# Mutations in a nanobody designed against an Oscillospiraceae DNA-packaging protein

The starting design is a 114-residue nanobody (VHH) that rests against a helical surface of its target, a DNA-packaging protein from Oscillospiraceae. All complexes described here are computer models, and all binding outcomes are predicted from them rather than measured.

Target sequence: MLTVQDLRAYLRLTSDKLDQEIQDTMDAAKLDLASAGMNDVDNALVDMAIKLYARWKFNYADKADQYRRDYQELKAALALVYPQGEEDQNV

Starting nanobody: QVQLVESGGGLVQAGGSLRLSCAASGSIASMLLVGWYRQAPGKQRELVAAIRSKGKPNYADSVKGRFTLSRDNAKNTVYLQMNSLKPEDTAVYYCNVLDDGMYWGQGTQVTVSS

Co-folded model of the target and the binder:
Amino acid sequence: MLTVQDLRAYLRLTSDKLDQEIQDTMDAAKLDLASAGMNDVDNALVDMAIKLYARWKFNYADKADQYRRDYQELKAALALVYPQGEEDQNV
Amino acid sequence: QVQLVESGGGLVQAGGSLRLSCAASGSIASMLLVGWYRQAPGKQRELVAAIRSKGKPNYADSVKGRFTLSRDNAKNTVYLQMNSLKPEDTAVYYCNVLDDGMYWGQGTQVTVSS
Repeated sequence: MLTVQDLRAYLRLTSDKLDQEIQDTMDAAKLDLASAGMNDVDNALVDMAIKLYARWKFNYADKADQYRRDYQELKAALALVYPQGEEDQNV
Repeated sequence: QVQLVESGGGLVQAGGSLRLSCAASGSIASMLLVGWYRQAPGKQRELVAAIRSKGKPNYADSVKGRFTLSRDNAKNTVYLQMNSLKPEDTAVYYCNVLDDGMYWGQGTQVTVSS
């Protein structure tokens, strides 16, 4: 399960001062993924999509546009490989 | 860092076949998702086929039944066998790998003449 602490590290942040903003960003990513048919999916691919979304929204390394495009491409791939409602059965 | 090298593109007559290869190298962890995308002139890049590390290949409707995606995990290589090619399959084909980030190859041109 992806956590706020995991995203803080992925964004190379060293304090918890933005943890609420990170949580809000995770929640927004989950809603956007749900609109693309990724409801209640908990797996490594969805976690990676949330990571890309966060890097986009935080303009990580001044490359927000790159992360936006990568997020959108991964979202399309998730819709292809995970028919609606499918969950990852393996850990 | 993952590096991707595509090969196998070229010029082929309608109804023909091509096999694309994508060799991944570098610091490879899991290759969680491997995909082939294509971009035709004047169009947006579109997903053609993708495979999860633990799943069966999945295909866009436009290529289903004609294209076959496979992977050789021992060689970190993914293949796209393209049969019954049509002029509308003409595009630059890109390999994409999701590992610790998202990685793209340079693309290989496929041209199908009628």

Residues are numbered sequentially along each chain, not by an antibody scheme. In CDR1, Leu32 lies against target Ala44 and Leu45, and Leu33 against target Val81. In CDR2, Arg52 contacts target Leu45, Val81 and Tyr82, while Asn58 meets target Leu80 and Val81. In CDR3, Leu98 covers target Met48 and Leu74, and Met102 covers target Asp70 and Leu74.

The framework also participates. Its Tyr37, Arg45 and Trp104 gather around target Glu73, Trp104 hydrogen-bonds to target Asp70, and Leu47 rests on target Ala77 and Leu80. Each round mutates the current lead, the best design up to that point.

## 1. Binder positions 52 and 59

The mutant combining arginine 52 to alanine with tyrosine 59 to methionine is classified as affinity-enhancing in the prediction. Ala52 gives up the arginine's packing and its hydrogen bond to target Tyr82, and only grazes target Leu45 and Val81. Met59, like the tyrosine, hardly reaches target Leu80. Elsewhere, binder Asp100 gains a backbone hydrogen bond to target Tyr10, and binder Leu32 leaves target Leu45.

Removing a long, charged side chain from a largely nonpolar patch may help, but neither mutation can be credited alone. Both are carried forward.

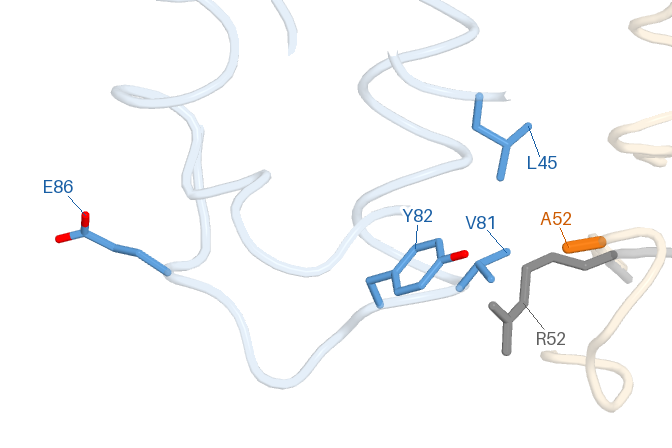
Arginine 52 to alanine (old side chain gray, new orange), with target Leu45, Val81, Tyr82 and Glu86 in blue. These views use one predicted model apiece and draw its polar contacts as dashes; some don't hold up in repeat predictions, and the text doesn't count them.

## 2. Binder position 32

For leucine 32 to tyrosine, the call is that predicted binding is down. The tyrosine still rests on target Ala44, but binder Asp100 loses its hydrogen bond to target Tyr10. The larger ring gains no new partner and may shift the binder enough to disturb CDR3. Leu32 stays.

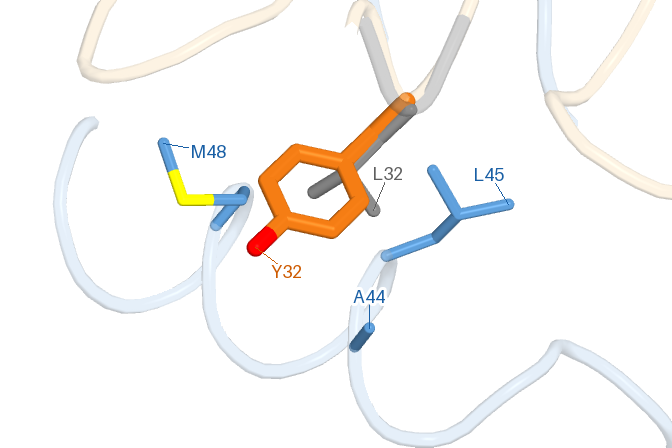
Leucine 32 to tyrosine, beside target Ala44, Leu45 and Met48.

## 3. Binder position 32

With leucine 32 to isoleucine, modelled binding is greatly weakened relative to the current lead. The side chain trades target Ala44 for Leu45. Isoleucine is similarly hydrophobic but branches nearer the backbone, so shape probably matters, although this small contact change hardly explains so large a loss. The mutation is dropped.

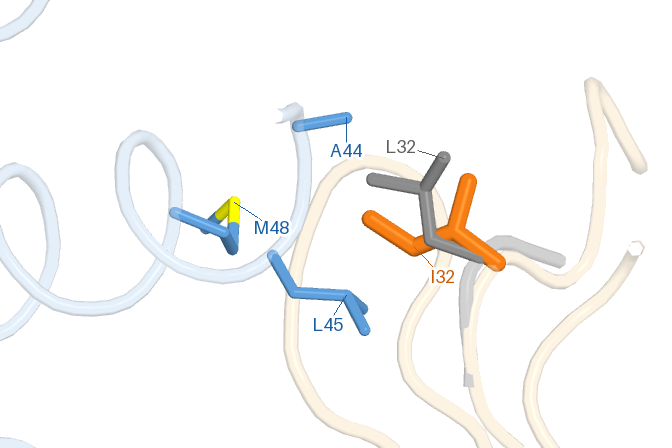
Leucine 32 to isoleucine, beside target Ala44, Leu45 and Met48.

## 4. Binder position 34

Valine 34 to isoleucine is expected to leave binding about as it is. Neither version of this CDR1 residue keeps a steady contact with the target, and the rest of the interface is unchanged. The current lead keeps valine.

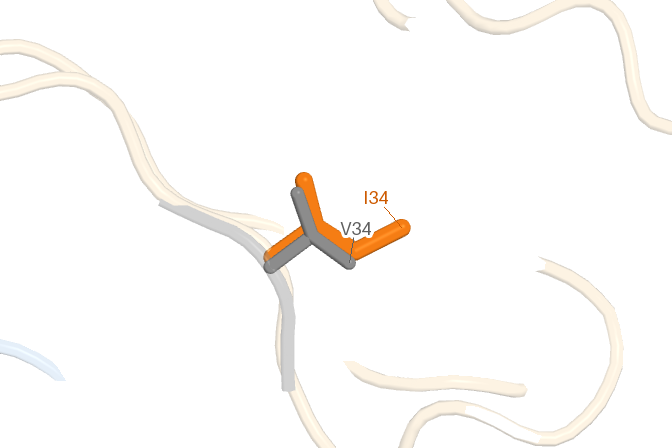
Valine 34 to isoleucine, with no target residue near enough to draw.

## 5. Binder positions 54 and 98

The mutant pairing lysine 54 to leucine with leucine 98 to phenylalanine is predicted to be strongly affinity-reducing. In the current lead, Lys54 only skims target Asp42, whereas Leu98 sits against target Met48 and Leu74. The mutant cannot be placed reliably on the target, so its contacts are unknown. A rigid ring might crowd the leucine's site, but either mutation could be responsible. Neither is kept.

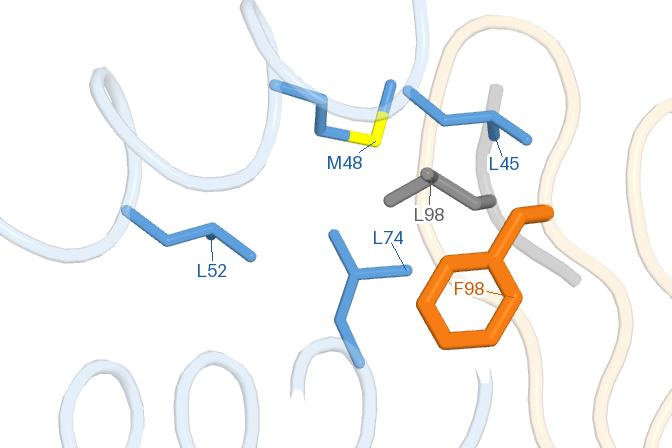
Leucine 98 to phenylalanine, with target Leu45, Met48, Leu52 and Leu74.

## 6. Binder position 101

For glycine 101 to glutamate, predicted binding is up. The glycine only brushes target Tyr10 and Met48, while the glutamate forms a salt bridge with target Arg55 and a hydrogen bond to target Tyr67. Its carboxylate suits this pairing of a positive charge and a hydroxyl donor. That gain apparently outweighs the loss of the hydrogen bond from binder Tyr37 to the target Glu73 backbone. Glu101 joins the current lead.

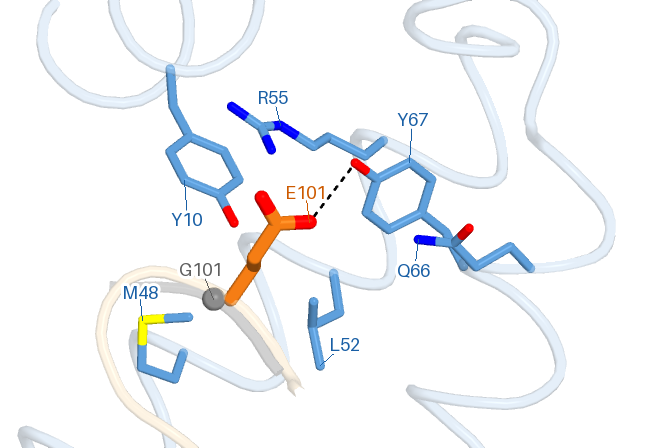
Glycine 101 to glutamate, with target residues including Tyr10, Met48, Arg55 and Tyr67.

## 7. Binder positions 33 and 58

With leucine 33 to phenylalanine and asparagine 58 to glutamine, computed binding is weakened relative to the current lead. Leu33 lightly touches target Leu45, Leu74, Ala77, Leu78 and Val81, whereas Phe33 settles against Ala77. Gln58 retains the asparagine's contacts with target Leu80 and Val81. Both replacements are larger and may fit less comfortably, but their effects cannot be separated. Both are discarded.

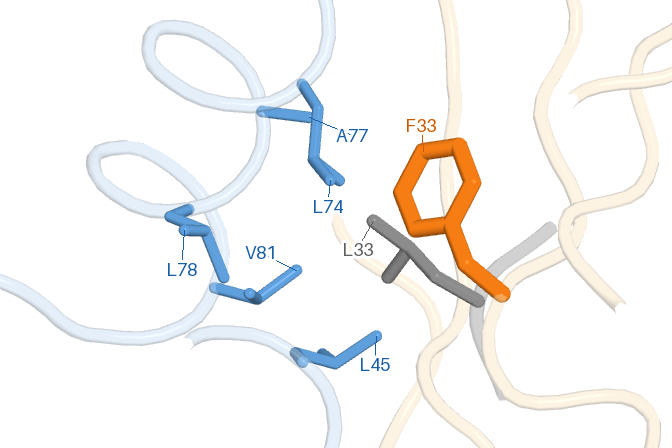
Leucine 33 to phenylalanine, among target Leu45, Leu74, Ala77, Leu78 and Val81.

## 8. Binder position 50

Alanine 50 to valine is expected to leave binding essentially unchanged. The valine turns a glancing contact with target Leu80 and Val81 into real packing. This hydrophobic patch seems to accommodate the extra bulk without rewarding it, and Ala50 remains.

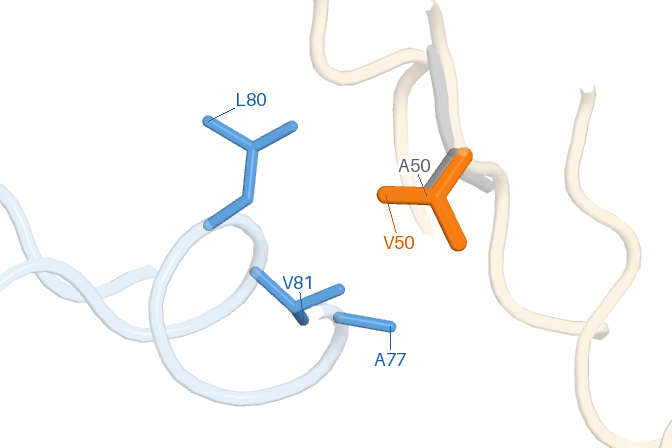
Alanine 50 to valine, facing target Ala77, Leu80 and Val81.

## 9. Binder position 33

The leucine 33 to isoleucine mutant is classified by the prediction as affinity-reducing. Ile33 presses on target Leu45 and Ala77, which leucine touches only lightly. Binder Tyr37 also regains its bond to the target Glu73 backbone, and binder Leu47 reaches target Ala76. These added contacts do not explain the decline, though leucine's looser fit may suit the site better. Leu33 is retained.

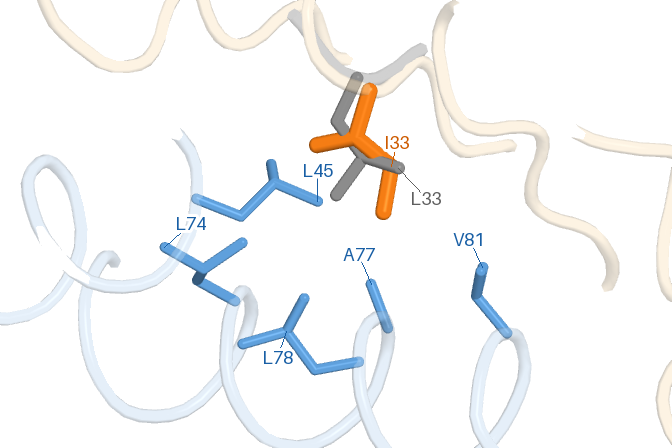
Leucine 33 to isoleucine, among target Leu45, Leu74, Ala77, Leu78 and Val81.

## 10. Binder positions 32 and 101

For leucine 32 to tyrosine together with glutamate 101 to lysine, predicted binding is sharply down. Tyr32 contacts target Leu45 in place of Ala44. Lys101 loses the links to target Arg55 and Tyr67 and merely grazes target Met48. Binder Asp100 also releases target Tyr10, and new packing by binder Leu98 and Met102 does not compensate.

A positive charge near target Arg55 is plausibly unfavorable, but Tyr32 also lowered predicted binding in round 2, so both may contribute. Neither is kept.

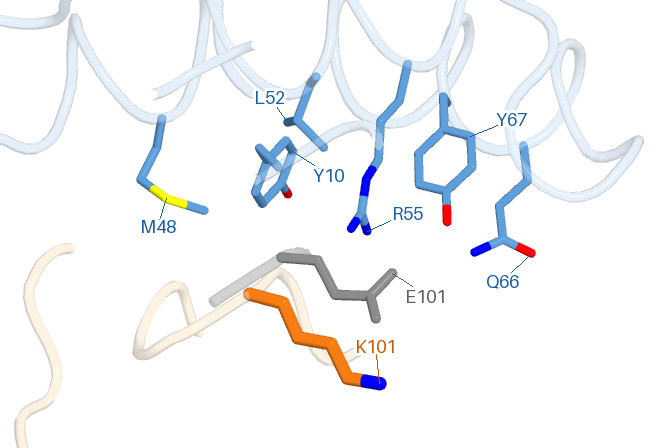
Glutamate 101 to lysine, with target residues including Met48, Arg55 and Tyr67.

## 11. Binder position 100

With aspartate 100 to proline, modelled binding is much weaker than for the current lead. The backbone hydrogen bond to target Tyr10 disappears, leaving a faint contact with target Met48. Neighboring binder Glu101 loses both target Arg55 and Tyr67. The aspartate may support a CDR3 shape that proline, with its restricted backbone, cannot reproduce. Asp100 stays.

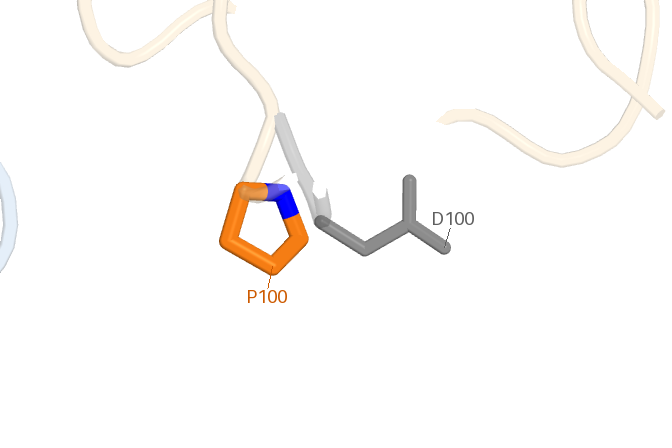
Aspartate 100 to proline, with the old binder laid onto the new pose and no target residue near enough to draw.

## 12. Binder position 102

Methionine 102 to leucine is expected to weaken binding substantially. Leucine keeps the contact with target Asp70 but loses target Leu74. The hydrogen bonds from binder Asp100 to target Tyr10 and from binder Glu101 to target Tyr67 also disappear. Methionine's longer, flexible chain probably helps seat the whole loop, and it is retained.

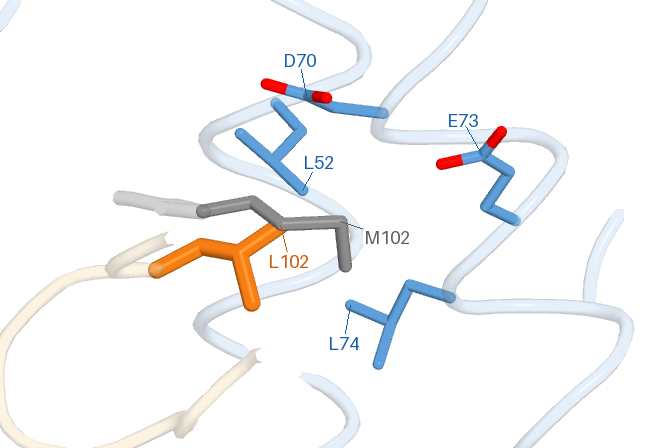
Methionine 102 to leucine, with target Leu52, Asp70, Glu73 and Leu74.

## 13. Binder position 58

The asparagine 58 to valine mutant is predicted to be strongly affinity-reducing. Asn58 lies against target Leu80 and Val81, so a hydrophobic replacement might seem suitable, yet the mutant has no dependable modelled placement. The asparagine's shape or amide may matter, though there are no new contacts to confirm this. The current lead stands.

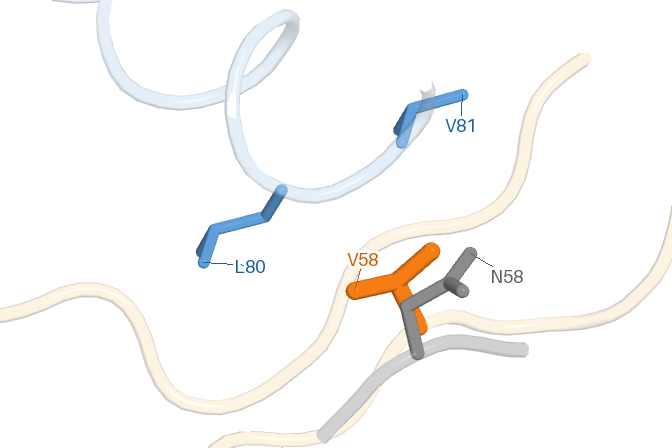
Asparagine 58 to valine, beside target Leu80 and Val81.

## 14. Binder position 101

For glutamate 101 to methionine, predicted binding is far down. Methionine has comparable reach but no charge, and a light touch on target Tyr10 and Met48 replaces the bonds to target Arg55 and Tyr67. Binder Tyr37 recovers its bond to the target Glu73 backbone, which apparently cannot make up for the carboxylate. Glu101 remains.

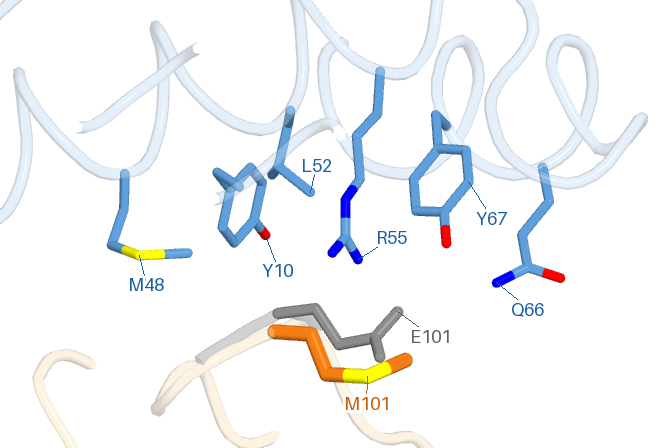
Glutamate 101 to methionine, with target residues including Tyr10, Met48, Arg55 and Tyr67.

## 15. Binder positions 98 and 100

With leucine 98 to valine and aspartate 100 to valine, computed binding is weakened relative to the current lead. The shorter Val98 keeps target Met48 but exchanges Leu74 for Leu45. Val100 loses the bond to target Tyr10, and binder Glu101 loses target Tyr67. Binder Leu32 and Leu33 both gain packing against target Leu45, suggesting a shifted seat. The cost cannot be divided between the mutations, and both are dropped.

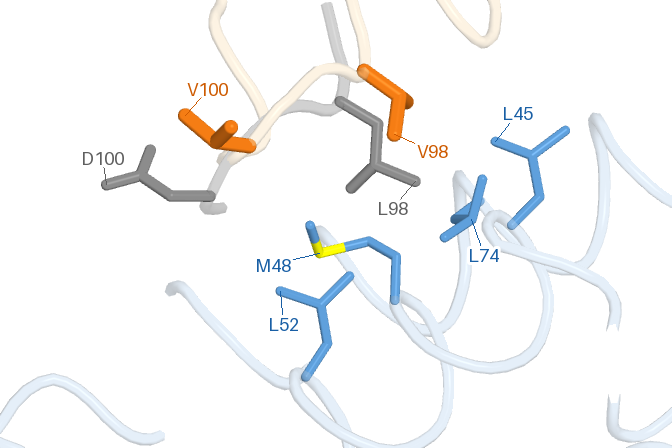
Leucine 98 to valine and aspartate 100 to valine, with target Leu45, Met48, Leu52 and Leu74.

## 16. Binder position 58

Asparagine 58 to glutamate is expected to weaken binding greatly. Contact with target Leu80 and Val81 persists, but it now brings a charge to a nonpolar patch. In CDR3, the hydrogen bonds to target Tyr10 and Tyr67 are lost. Taken with the glutamine and valine variants, this suggests that a compact, neutral amide fits best. Asn58 is kept.

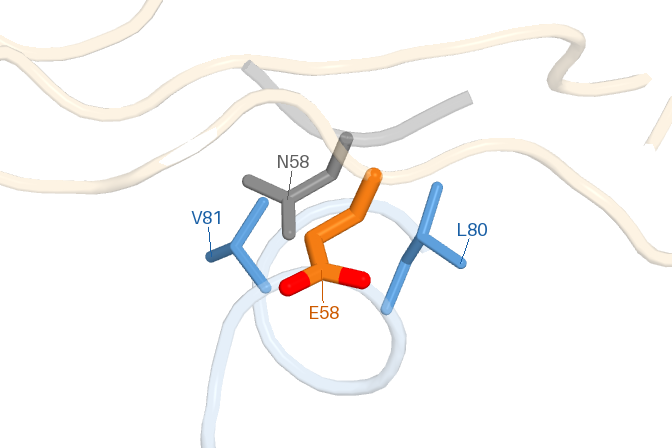
Asparagine 58 to glutamate, beside target Leu80 and Val81.

## 17. Binder position 100

The aspartate 100 to serine mutant is classified as strongly affinity-reducing in the prediction. Serine only skims target Met48, the backbone bond to target Tyr10 is gone, and binder Glu101 again loses target Tyr67. Proline, valine and serine variants all share these losses, suggesting that the aspartate side chain helps position the loop even though its bond to the target uses the backbone. Serine is not adopted.

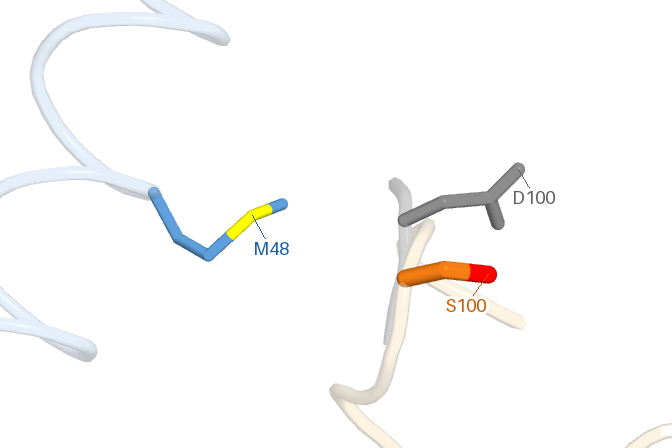
Aspartate 100 to serine, near target Met48.

## 18. Binder position 101

For glutamate 101 to leucine, predicted binding is steeply down. Leucine makes slight contact with target Tyr10 and Arg55 but can form neither the salt bridge nor the hydrogen bond to target Tyr67. With no other contacts changing, the loss most likely reflects the missing carboxylate. Glu101 stays.

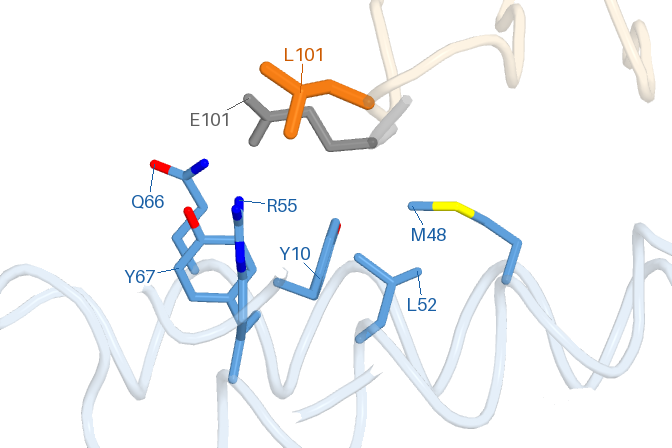
Glutamate 101 to leucine, with target residues including Tyr10, Arg55 and Tyr67.

## 19. Binder position 34

With valine 34 to isoleucine, modelled binding is improved relative to the current lead. Residue 34 still has no steady target contact, but binder Tyr37 regains its bond to the target Glu73 backbone and binder Leu47 adds target Ala76. The bonds made by CDR3 survive.

The effect is presumably indirect, perhaps through packing within the nanobody. The same gains appear in several poorer variants, so they are not a sufficient explanation. This mutation was neutral in round 4, before Glu101 was present, so its benefit may depend on that background. Ile34 is carried forward.

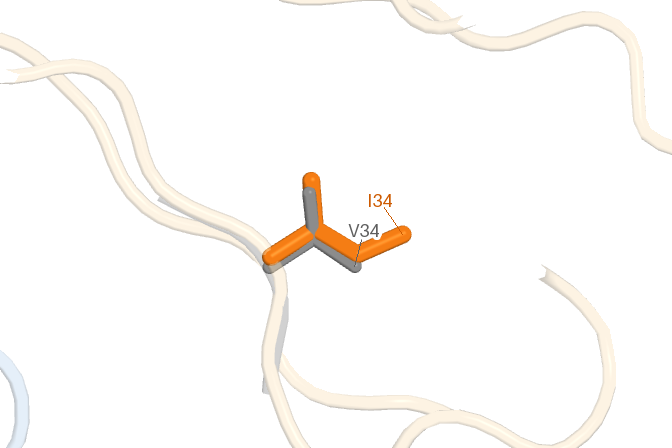
Valine 34 to isoleucine, with no target residue close enough to show.

## The final design and what the target favors

The best design overall comes from round 19 and carries valine 34 to isoleucine, arginine 52 to alanine, tyrosine 59 to methionine and glycine 101 to glutamate. Its interface is modelled with confidence, and it is predicted to bind far better than the starting nanobody.

Final nanobody: QVQLVESGGGLVQAGGSLRLSCAASGSIASMLLIGWYRQAPGKQRELVAAIASKGKPNMADSVKGRFTLSRDNAKNTVYLQMNSLKPEDTAVYYCNVLDDEMYWGQGTQVTVSS

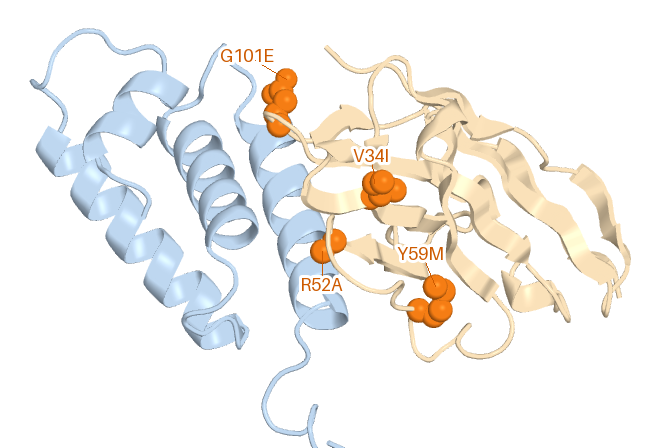
The whole final complex, with the target in pale blue, the binder in pale orange and side chains that differ from the start as orange spheres.

The predictions favor a CDR3 that combines acidic and hydrophobic residues. Glutamate at 101 engages target Arg55 and Tyr67, and aspartate at 100 appears to hold the backbone toward target Tyr10. Leucine at 98 covers target Met48 and Leu74, while flexible methionine at 102 spans target Asp70 and Leu74.

Outside CDR3, they favor leucines at 32 and 33 against target Met48 and Leu45, and asparagine at 58 against target Leu80 and Val81. Isoleucine at 34 helps in the final background, and alanine at 52 and methionine at 59 are supported only as a pair. Framework Tyr37, Leu47 and Trp104 line the target helix from Asp70 to Leu80, but were never varied.

The predictions argue against removing either CDR3 acid, shortening residue 102, placing aromatic or beta-branched residues at 32 or 33, and putting valine or glutamate at 58. Extra hydrophobic contact alone is a poor guide on this surface, and it does not make up for losing the polar bonds to target Tyr10, Arg55 and Tyr67.